The target is a tail fiber protein, or possibly one domain of it, with this sequence: MKQALLTSYVKATGKRGSRIKVTGGINSAMYPFDSAISVEENHAVAAGHYVYEMNKMRGGDGRVWTITDGGSTPDTNGYAFIITLGTV

Its binding site is a largely helical surface, flanked by strand and loop residues. The starting binder is a nanobody of 121 residues: QVQLQESGGGLVQAGGSLRLSCAASGRNLKFFLLGWYRQAPGKERELVATISHFGSTDYADSVRGRFTIARDNAKNTVYLQMNSLNPEDTAVYYCNAYNLYGASGGPLEYWGQGTQVTVSS

A model of the two together, with the target as the first chain:
């Protein structure tokens, strides 16, 4: 089983530093942007953290979501990641 | 491969403190979510604390305000400072590293062997 996650950069405001927004099916989450690592790395680890939260909510059928592919979106505003449910 | 080695466990009286350490070898933990879990006799393993690659922390309600997780990426080490210990904190404590960077390959998670913490009344 496969799904897509979309990530996008969210610029800093007066109250909050810049962030990466990760959007799954009906939910999204925000993760701090770390200027010490690359833009691609920021998006990838934010998606990874979102997948960690997905797996934390799963029951014990032995399957977990993993990121199996990805690339920048055509408008270059973010990334798309393919997540696959399977045994590891 | 990553190997995780816990240390700092032991016997302590109620109200006391311990500091657990977990040193990693094999790979840099830069893109790992690091955590401490515990398992008391007859109970399921439970999450105690996590710290993300950018330093954001989360704690189980039972330990919030008493325990502090910290990471030192230069030493490839995660720590758990445990203060105001009570007998209900008695458990085997496990270090966990969760790979946030899916493109790197390798296992999704790594676990340490555990270190015993015993809090006497």
């Amino acid at each position: 089983m496969k799904q897509a996650l979309l990530t996008s950069y969210v610029k800093a405001t007066g109250k909050r530093g810049s962030r990466i927004k990760v959007t799954g099916g009906i939910n999204s989450a925000m993760y701090p942007f770390d200027s010490a690592i690359s833009v691609e790395e920021n998006h990838a680890v934010a998606a990874g953290h979102y997948v960690y939260e997905m797996n934390k909510m799963r029951g014990g059928d032995g399957r977990v979501w993993t990121i199996t592919d990805g690339g920048s979106t055509p408008d270059t505003n973010g990334y798309a990641f393919i997540i696959t449910l399977g045994t590891v | 491969q990553v190997q995780l080695q816990e240390s700092g466990g032991g016997l302590v009286q109620a109200g006391g403190s311990l500091r657990l350490s977990c040193a990693a070898s094999g790979r840099n933990l830069k893109f790992f979510l690091l955590g401490w879990y515990r398992q008391a006799p007859g109970k399921e393993r439970e999450l105690v604390a996590t710290i993300s690659h950018f330093g954001s922390t989360d704690y189980a309600d039972s330990v919030r305000g008493r325990f502090t997780i910290a990471r030192d990426n230069a030493k490839n080490t995660v720590y758990l400072q445990m203060n105001s210990l009570n007998p209900e904190d008695t458990a085997v404590y496990y270090c966990n590293a969760y790979n946030l960077y899916g493109a790197s390959g390798g296992p999704l998670e790594y676990w340490g062997q555990g270190t015993q913490v015993t809090v006497s009344s």

Residues are numbered sequentially along each chain, not by an antibody scheme. All structures and outcomes here come from computation, not from experiment. Each variant is compared with the reference, the best design so far, and replaces it only if predicted to bind better.

The first variant changes phenylalanine 31 to histidine in CDR1 and tyrosine 101 to phenylalanine in CDR3. Phe31 lies against the target's Ile37, Glu41 and Val45, and Tyr101 against its Glu41, Ala44 and Val45. This variant is expected to be a weaker binder. It has no reliable pose, so the loss cannot be traced to either the more polar ring or the missing hydroxyl.

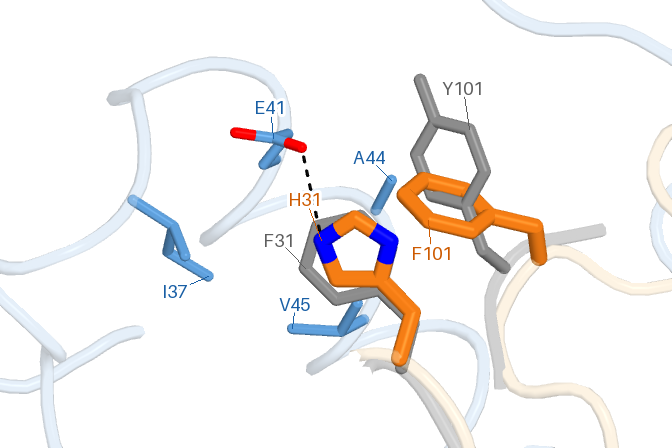
Phenylalanine 31 to histidine and tyrosine 101 to phenylalanine, with old side chains in gray, new ones in orange, and target Ile37, Glu41, Ala44 and Val45 in blue. Dashes in these pictures mark polar contacts in a single prediction; some don't hold up in repeat predictions, and the text doesn't count them.

Next, phenylalanine 31 to valine is paired with threonine 50 to methionine in CDR2. Phe31 covers target Ile37, Glu41 and Val45, while Thr50 only grazes target Tyr52. Weaker binding is again predicted, with the placement uncertain. Valine may be too small to cover the patch, though methionine could also be responsible.

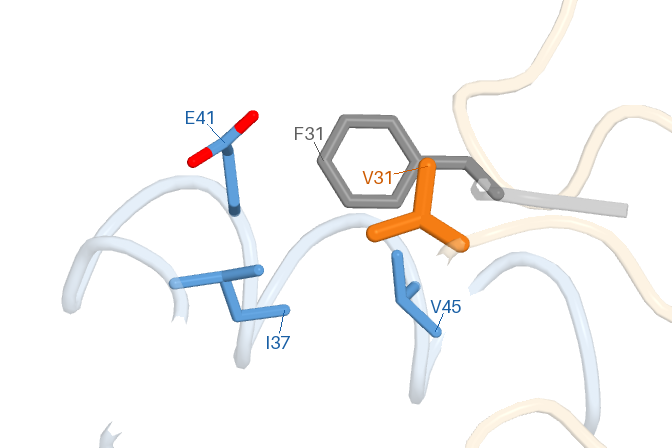
Phenylalanine 31 to valine, beside target Ile37, Glu41 and Val45.

Tyrosine 98 to arginine replaces a CDR3 residue that rests on the target's Tyr52 and hydrogen-bonds to its Asn55. The result is expected to be a much weaker binder. No dependable pose emerges, but a flexible, charged chain is plausibly a poor substitute for ring-against-ring packing.

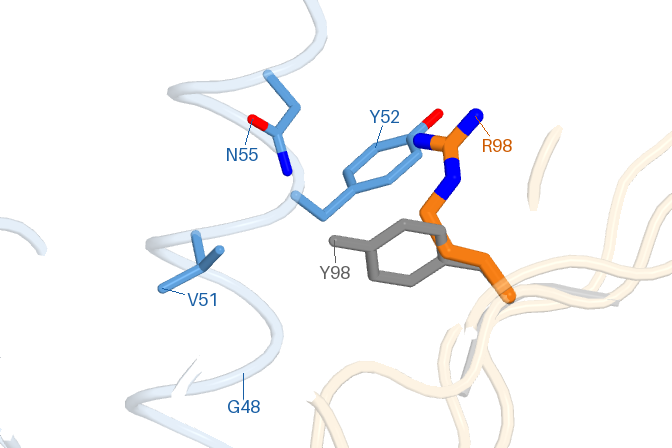
Tyrosine 98 to arginine, laid onto the reference pose near target Gly48, Val51, Tyr52 and Asn55.

Another variant combines leucine 33 to valine in CDR1 with glycine 102 to alanine in CDR3. Leu33 contacts target His49 and Tyr52, and Gly102 brushes target Ile67. This is expected to be a stronger binder, and it becomes the reference with both mutations. Val33 keeps only the Tyr52 contact, and Ala102 still just skims Ile67, so the contacts do not explain the gain. Alanine might stiffen the loop, but the two effects are not separated here.

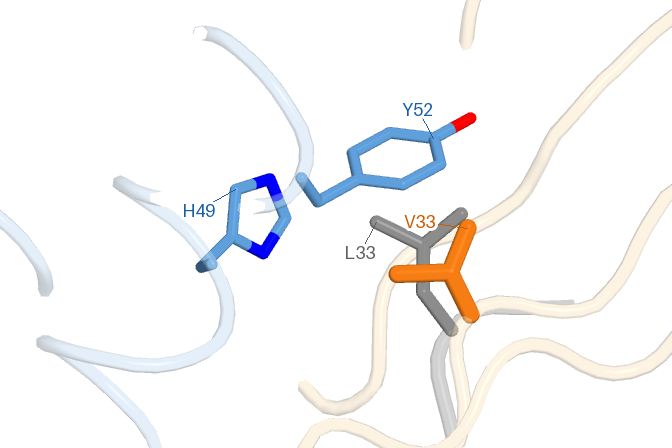
Leucine 33 to valine, beside target His49 and Tyr52.

Valine 33 to glycine removes the side chain that now meets target Tyr52. Predicted binding is much weaker, and the nanobody cannot be placed with confidence. Glycine probably leaves a gap beside the ring and may also loosen the backbone.

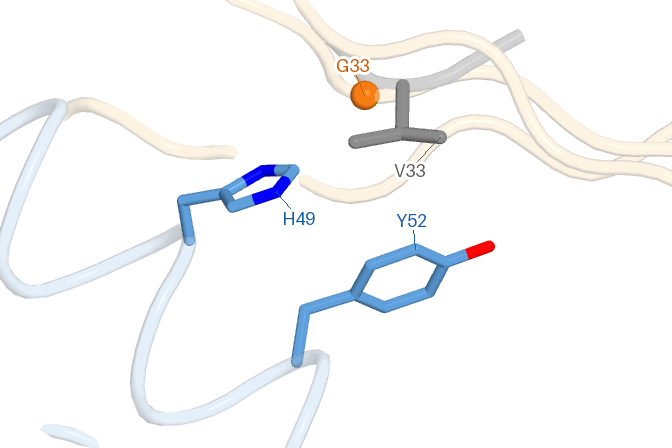
Valine 33 to glycine, with target His49 and Tyr52.

Aspartate 58 to asparagine in CDR2 comes with leucine 108 to phenylalanine in CDR3. Asp58 forms a salt bridge with target Lys56, and Leu108 lightly touches target Val64 and Thr66. The pair is expected to give a weaker binder. Phe108 settles against target Val64, Thr66 and Val88, but neutral Asn58 hardly reaches Lys56, and the binder's Tyr101 loses its packing against target Val45. These losses may outweigh the added contacts.

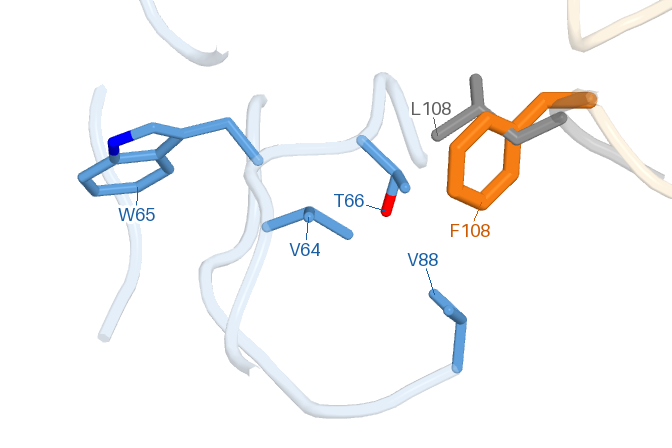
Leucine 108 to phenylalanine, near target Val64, Trp65, Thr66 and Val88.

Serine 52 to tryptophan alters a CDR2 residue in marginal contact with target His49. A much weaker binder is expected, with no trustworthy pose. There is probably too little room here for a large indole ring.

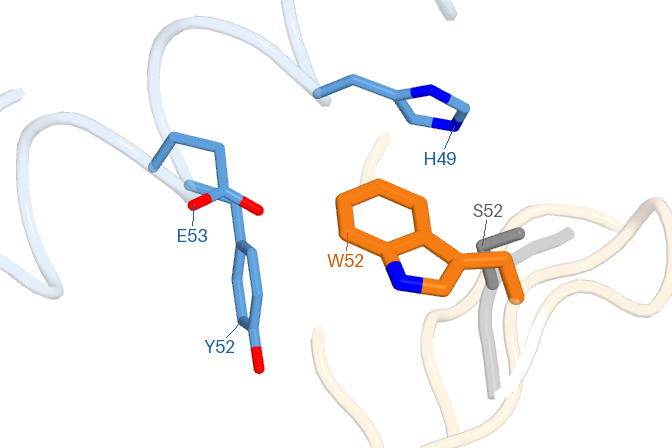
Serine 52 to tryptophan, near target His49, Tyr52 and Glu53.

Leucine 108 to tryptophan revisits the light contact with target Val64 and Thr66. The variant is predicted to bind more weakly. Trp108 leans on target Val88 instead, which suggests that extra bulk shifts the contact without improving the fit.

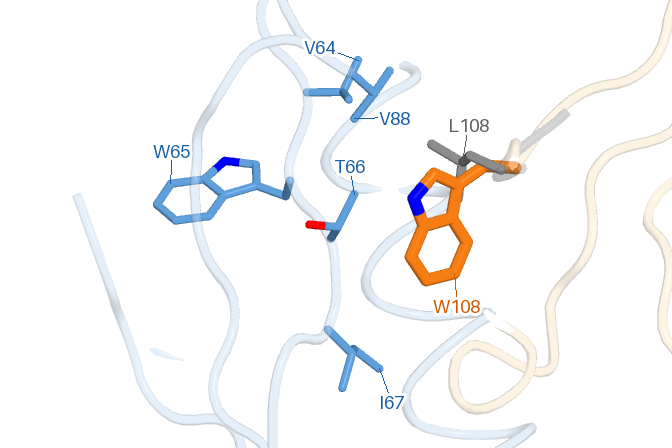
Leucine 108 to tryptophan, with target Val64, Thr66, Val88 and their neighbours.

Leucine 100 to histidine changes a CDR3 residue seated on target Val45, Gly48 and His49. This is expected to be a much weaker binder, and its pose is unresolved. Glycine in a helix leaves a shallow hollow, which leucine may fill better than a flat, polar ring can.

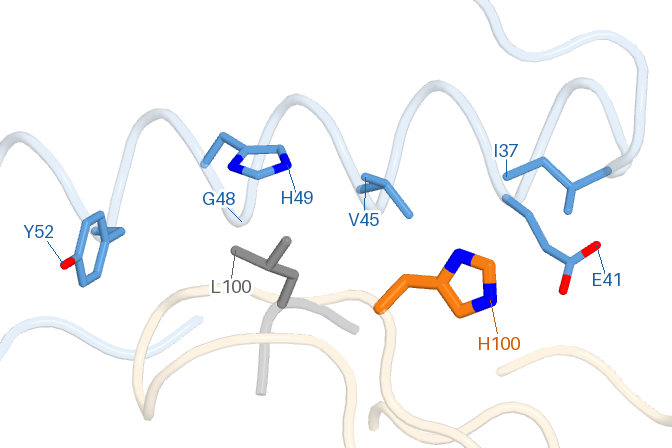
Leucine 100 to histidine, among target residues including Val45, Gly48 and His49.

Tyrosine 98 to arginine is now made in the reference carrying Val33 and Ala102, where the tyrosine still engages target Tyr52 and Asn55. Once more the prediction is much weaker binding without a settled pose. The preference for tyrosine appears to hold in both backgrounds.

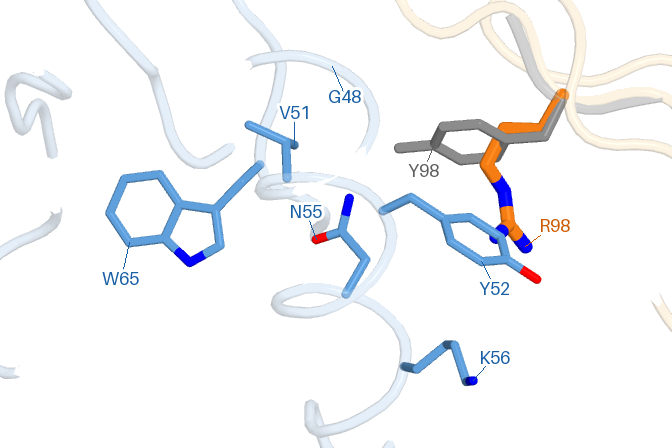
Tyrosine 98 to arginine, overlaid on the reference pose near target Tyr52, Asn55 and Lys56.

The following variant joins tyrosine 98 to arginine with leucine 108 to phenylalanine. Tyr98 meets target Tyr52 and Asn55, while Leu108 grazes target Val64 and Thr66. It too is expected to be a much weaker binder, with no reliable placement. Whatever phenylalanine adds, it does not seem to offset the loss of the tyrosine.

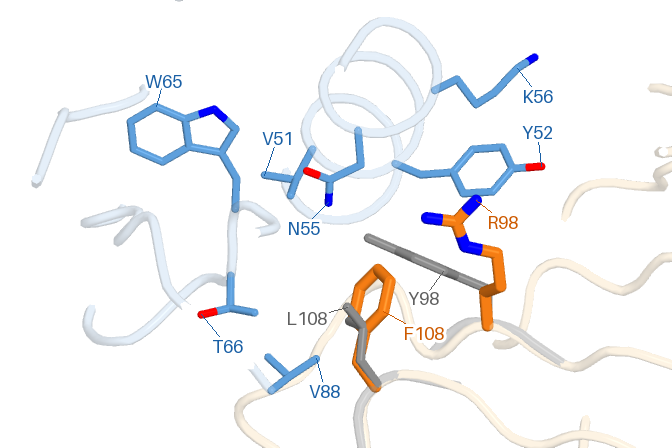
Tyrosine 98 to arginine and leucine 108 to phenylalanine, laid onto the reference pose near target Tyr52, Asn55, Thr66 and Val88.

Threonine 50 to glutamate acts on a residue at the edge of target Tyr52. Modelled binding is far weaker, and the geometry is uncertain. Although target Lys56 is nearby, a longer, charged side chain may be crowded or partly shut off from water.

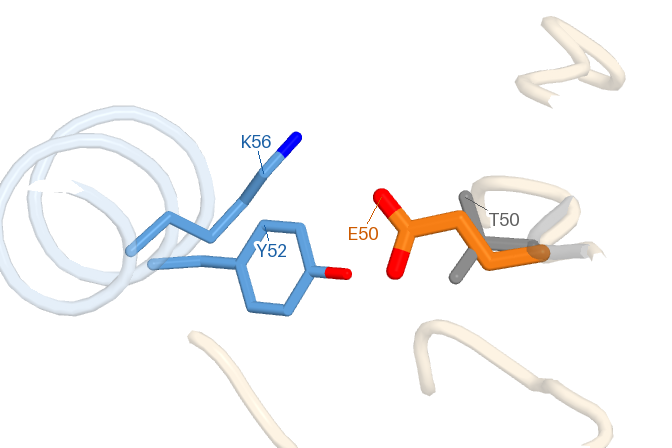
Threonine 50 to glutamate, overlaid on the reference pose with target Tyr52 and Lys56.

Leucine 100 to methionine exchanges one hydrophobic residue for another over target Val45, Gly48 and His49. The expectation is a much weaker binder, lacking a clear pose. Taken with the histidine variant, this suggests that leucine's branched shape matters as well as its nonpolar character.

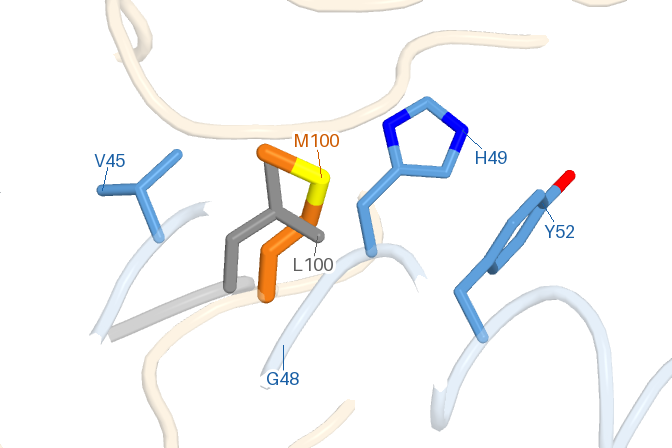
Leucine 100 to methionine, beside target Val45, Gly48, His49 and Tyr52.

Histidine 53 to asparagine replaces a CDR2 ring that rests against target Val45. This variant is expected to be a stronger binder and takes over as the reference. Asn53 trades that packing for a hydrogen bond to target His49. The trade probably pays because the small amide finds a polar partner while other binder residues still cover Val45.

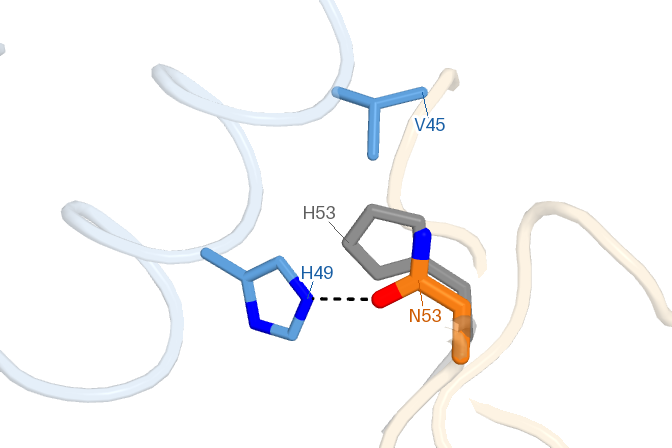
Histidine 53 to asparagine, with target Val45 and His49.

Tyrosine 98 to aspartate follows. In this reference, Tyr98 lies on target Tyr52 without the hydrogen bond to Asn55. Much weaker binding is predicted, and no firm pose is found. Since both charges fare badly here, the aromatic packing is probably what matters.

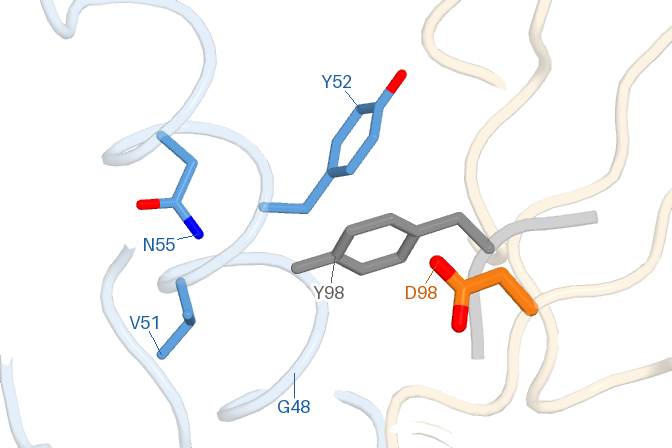
Tyrosine 98 to aspartate, near target Gly48, Val51, Tyr52 and Asn55.

Threonine 50 to leucine is combined with phenylalanine 54 to methionine, both in CDR2. Thr50 brushes target Tyr52, and Phe54 nestles against target Tyr31, Pro32 and His49. Together they are expected to make a much weaker binder, of uncertain placement. Losing the ring, crowding position 50, or both could be the cause.

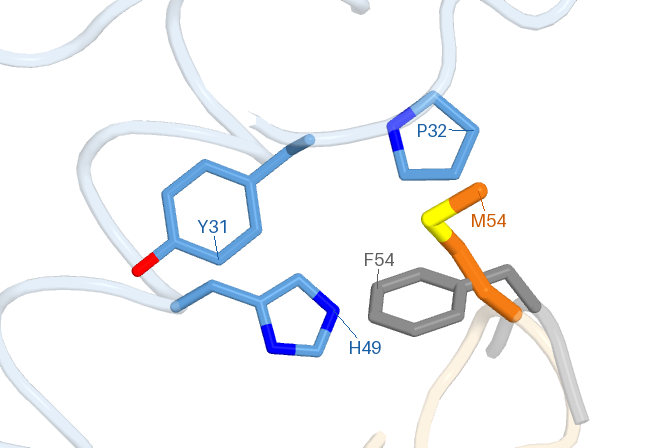
Phenylalanine 54 to methionine, laid onto the reference pose beside target Tyr31, Pro32 and His49.

Valine 33 to leucine returns the starting residue to a position where valine contacts only target Tyr52. A stronger binder is expected, and it becomes the reference, retaining Asn53 and Ala102. Leu33 reaches both His49 and Tyr52 of the target, and the binder's Ala102 now sits against target Ile67. Leucine's longer reach likely helps, and valine may have been merely a passenger in the earlier double mutation.

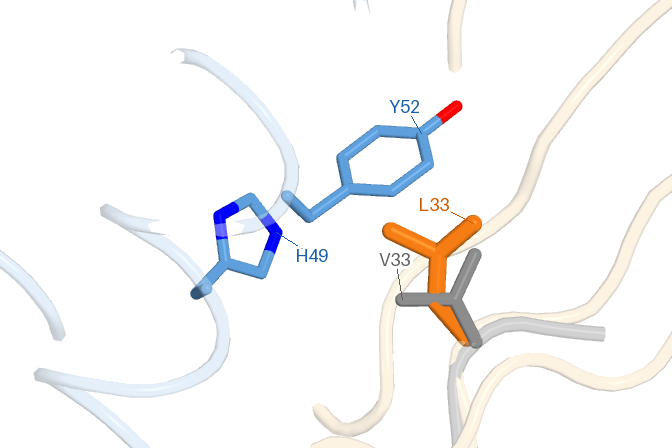
Valine 33 to leucine, beside target His49 and Tyr52.

Leucine 100 to methionine is repeated in this reference, where the leucine still covers target Val45, Gly48 and His49. Again the variant is expected to bind much more weakly, with no dependable pose. The nearby mutations do not appear to relax the shape requirement.

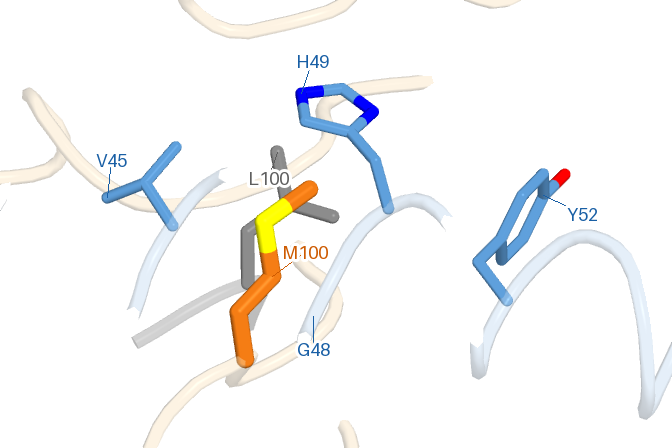
Leucine 100 to methionine, with target Val45, Gly48, His49 and Tyr52.

Phenylalanine 31 to valine is paired with tyrosine 101 to arginine. Phe31 spans target Ile37, Glu41 and Val45, while Tyr101 hydrogen-bonds to target Glu40 and lies along Glu41, Ala44 and Val45. This is expected to be a much weaker binder. Arg101 keeps the packing and forms a salt bridge with Glu41, and the binder's Lys30 gains contact with target Ala36, including a hydrogen bond to its backbone. However, Val31 retains only Val45, and the Glu40 bond disappears. The new polar contacts, which compete with water, may not repay those losses.

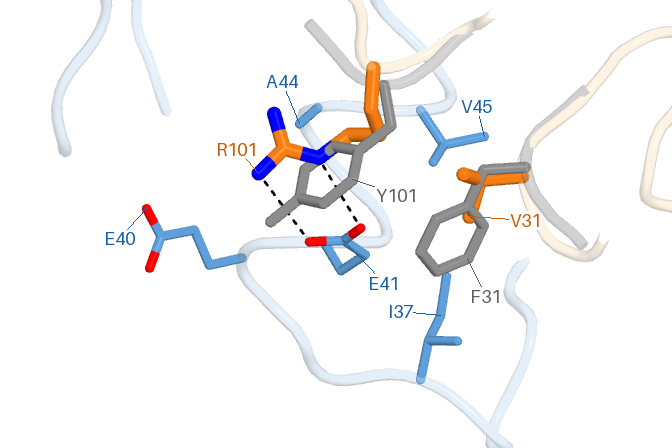
Phenylalanine 31 to valine and tyrosine 101 to arginine, near target Ile37, Glu40, Glu41, Ala44 and Val45.

The best design overall differs from the start by histidine 53 to asparagine and glycine 102 to alanine: QVQLQESGGGLVQAGGSLRLSCAASGRNLKFFLLGWYRQAPGKERELVATISNFGSTDYADSVRGRFTIARDNAKNTVYLQMNSLNPEDTAVYYCNAYNLYAASGGPLEYWGQGTQVTVSS

It is expected to be a much stronger binder than the starting nanobody, although its interface is predicted with only moderate confidence.

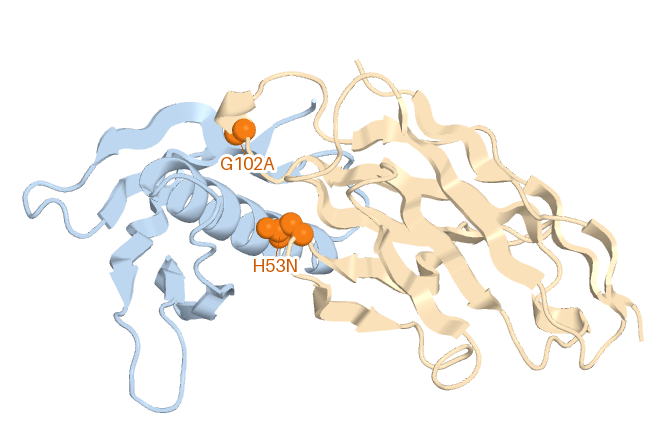
The final complex, with the target in pale blue, the binder in pale orange, and the side chains that differ from the start as orange spheres.

For this target, the predictions favor closely fitted hydrophobic and aromatic side chains along the helical surface. Single mutations give the clearest support to three binder residues: Leu100 over target Val45, Gly48 and His49, Tyr98 on target Tyr52, and Leu33 across target His49 and Tyr52. They also favor a small amide at position 53, although its hydrogen bond is not among the final design's main contacts.

Other preferences rest on paired mutations and are less certain. They point to rings at binder positions 31 and 101 around target Glu41 and Val45, a ring at 54 beside target Tyr31 and Pro32, an acid at 58 facing target Lys56, and alanine at 102 against target Ile67. On the binder, the predictions argue against charge at 98, longer side chains at 50, large rings at 52 or 108, glycine at 33, and even a substitute as similar as methionine at 100.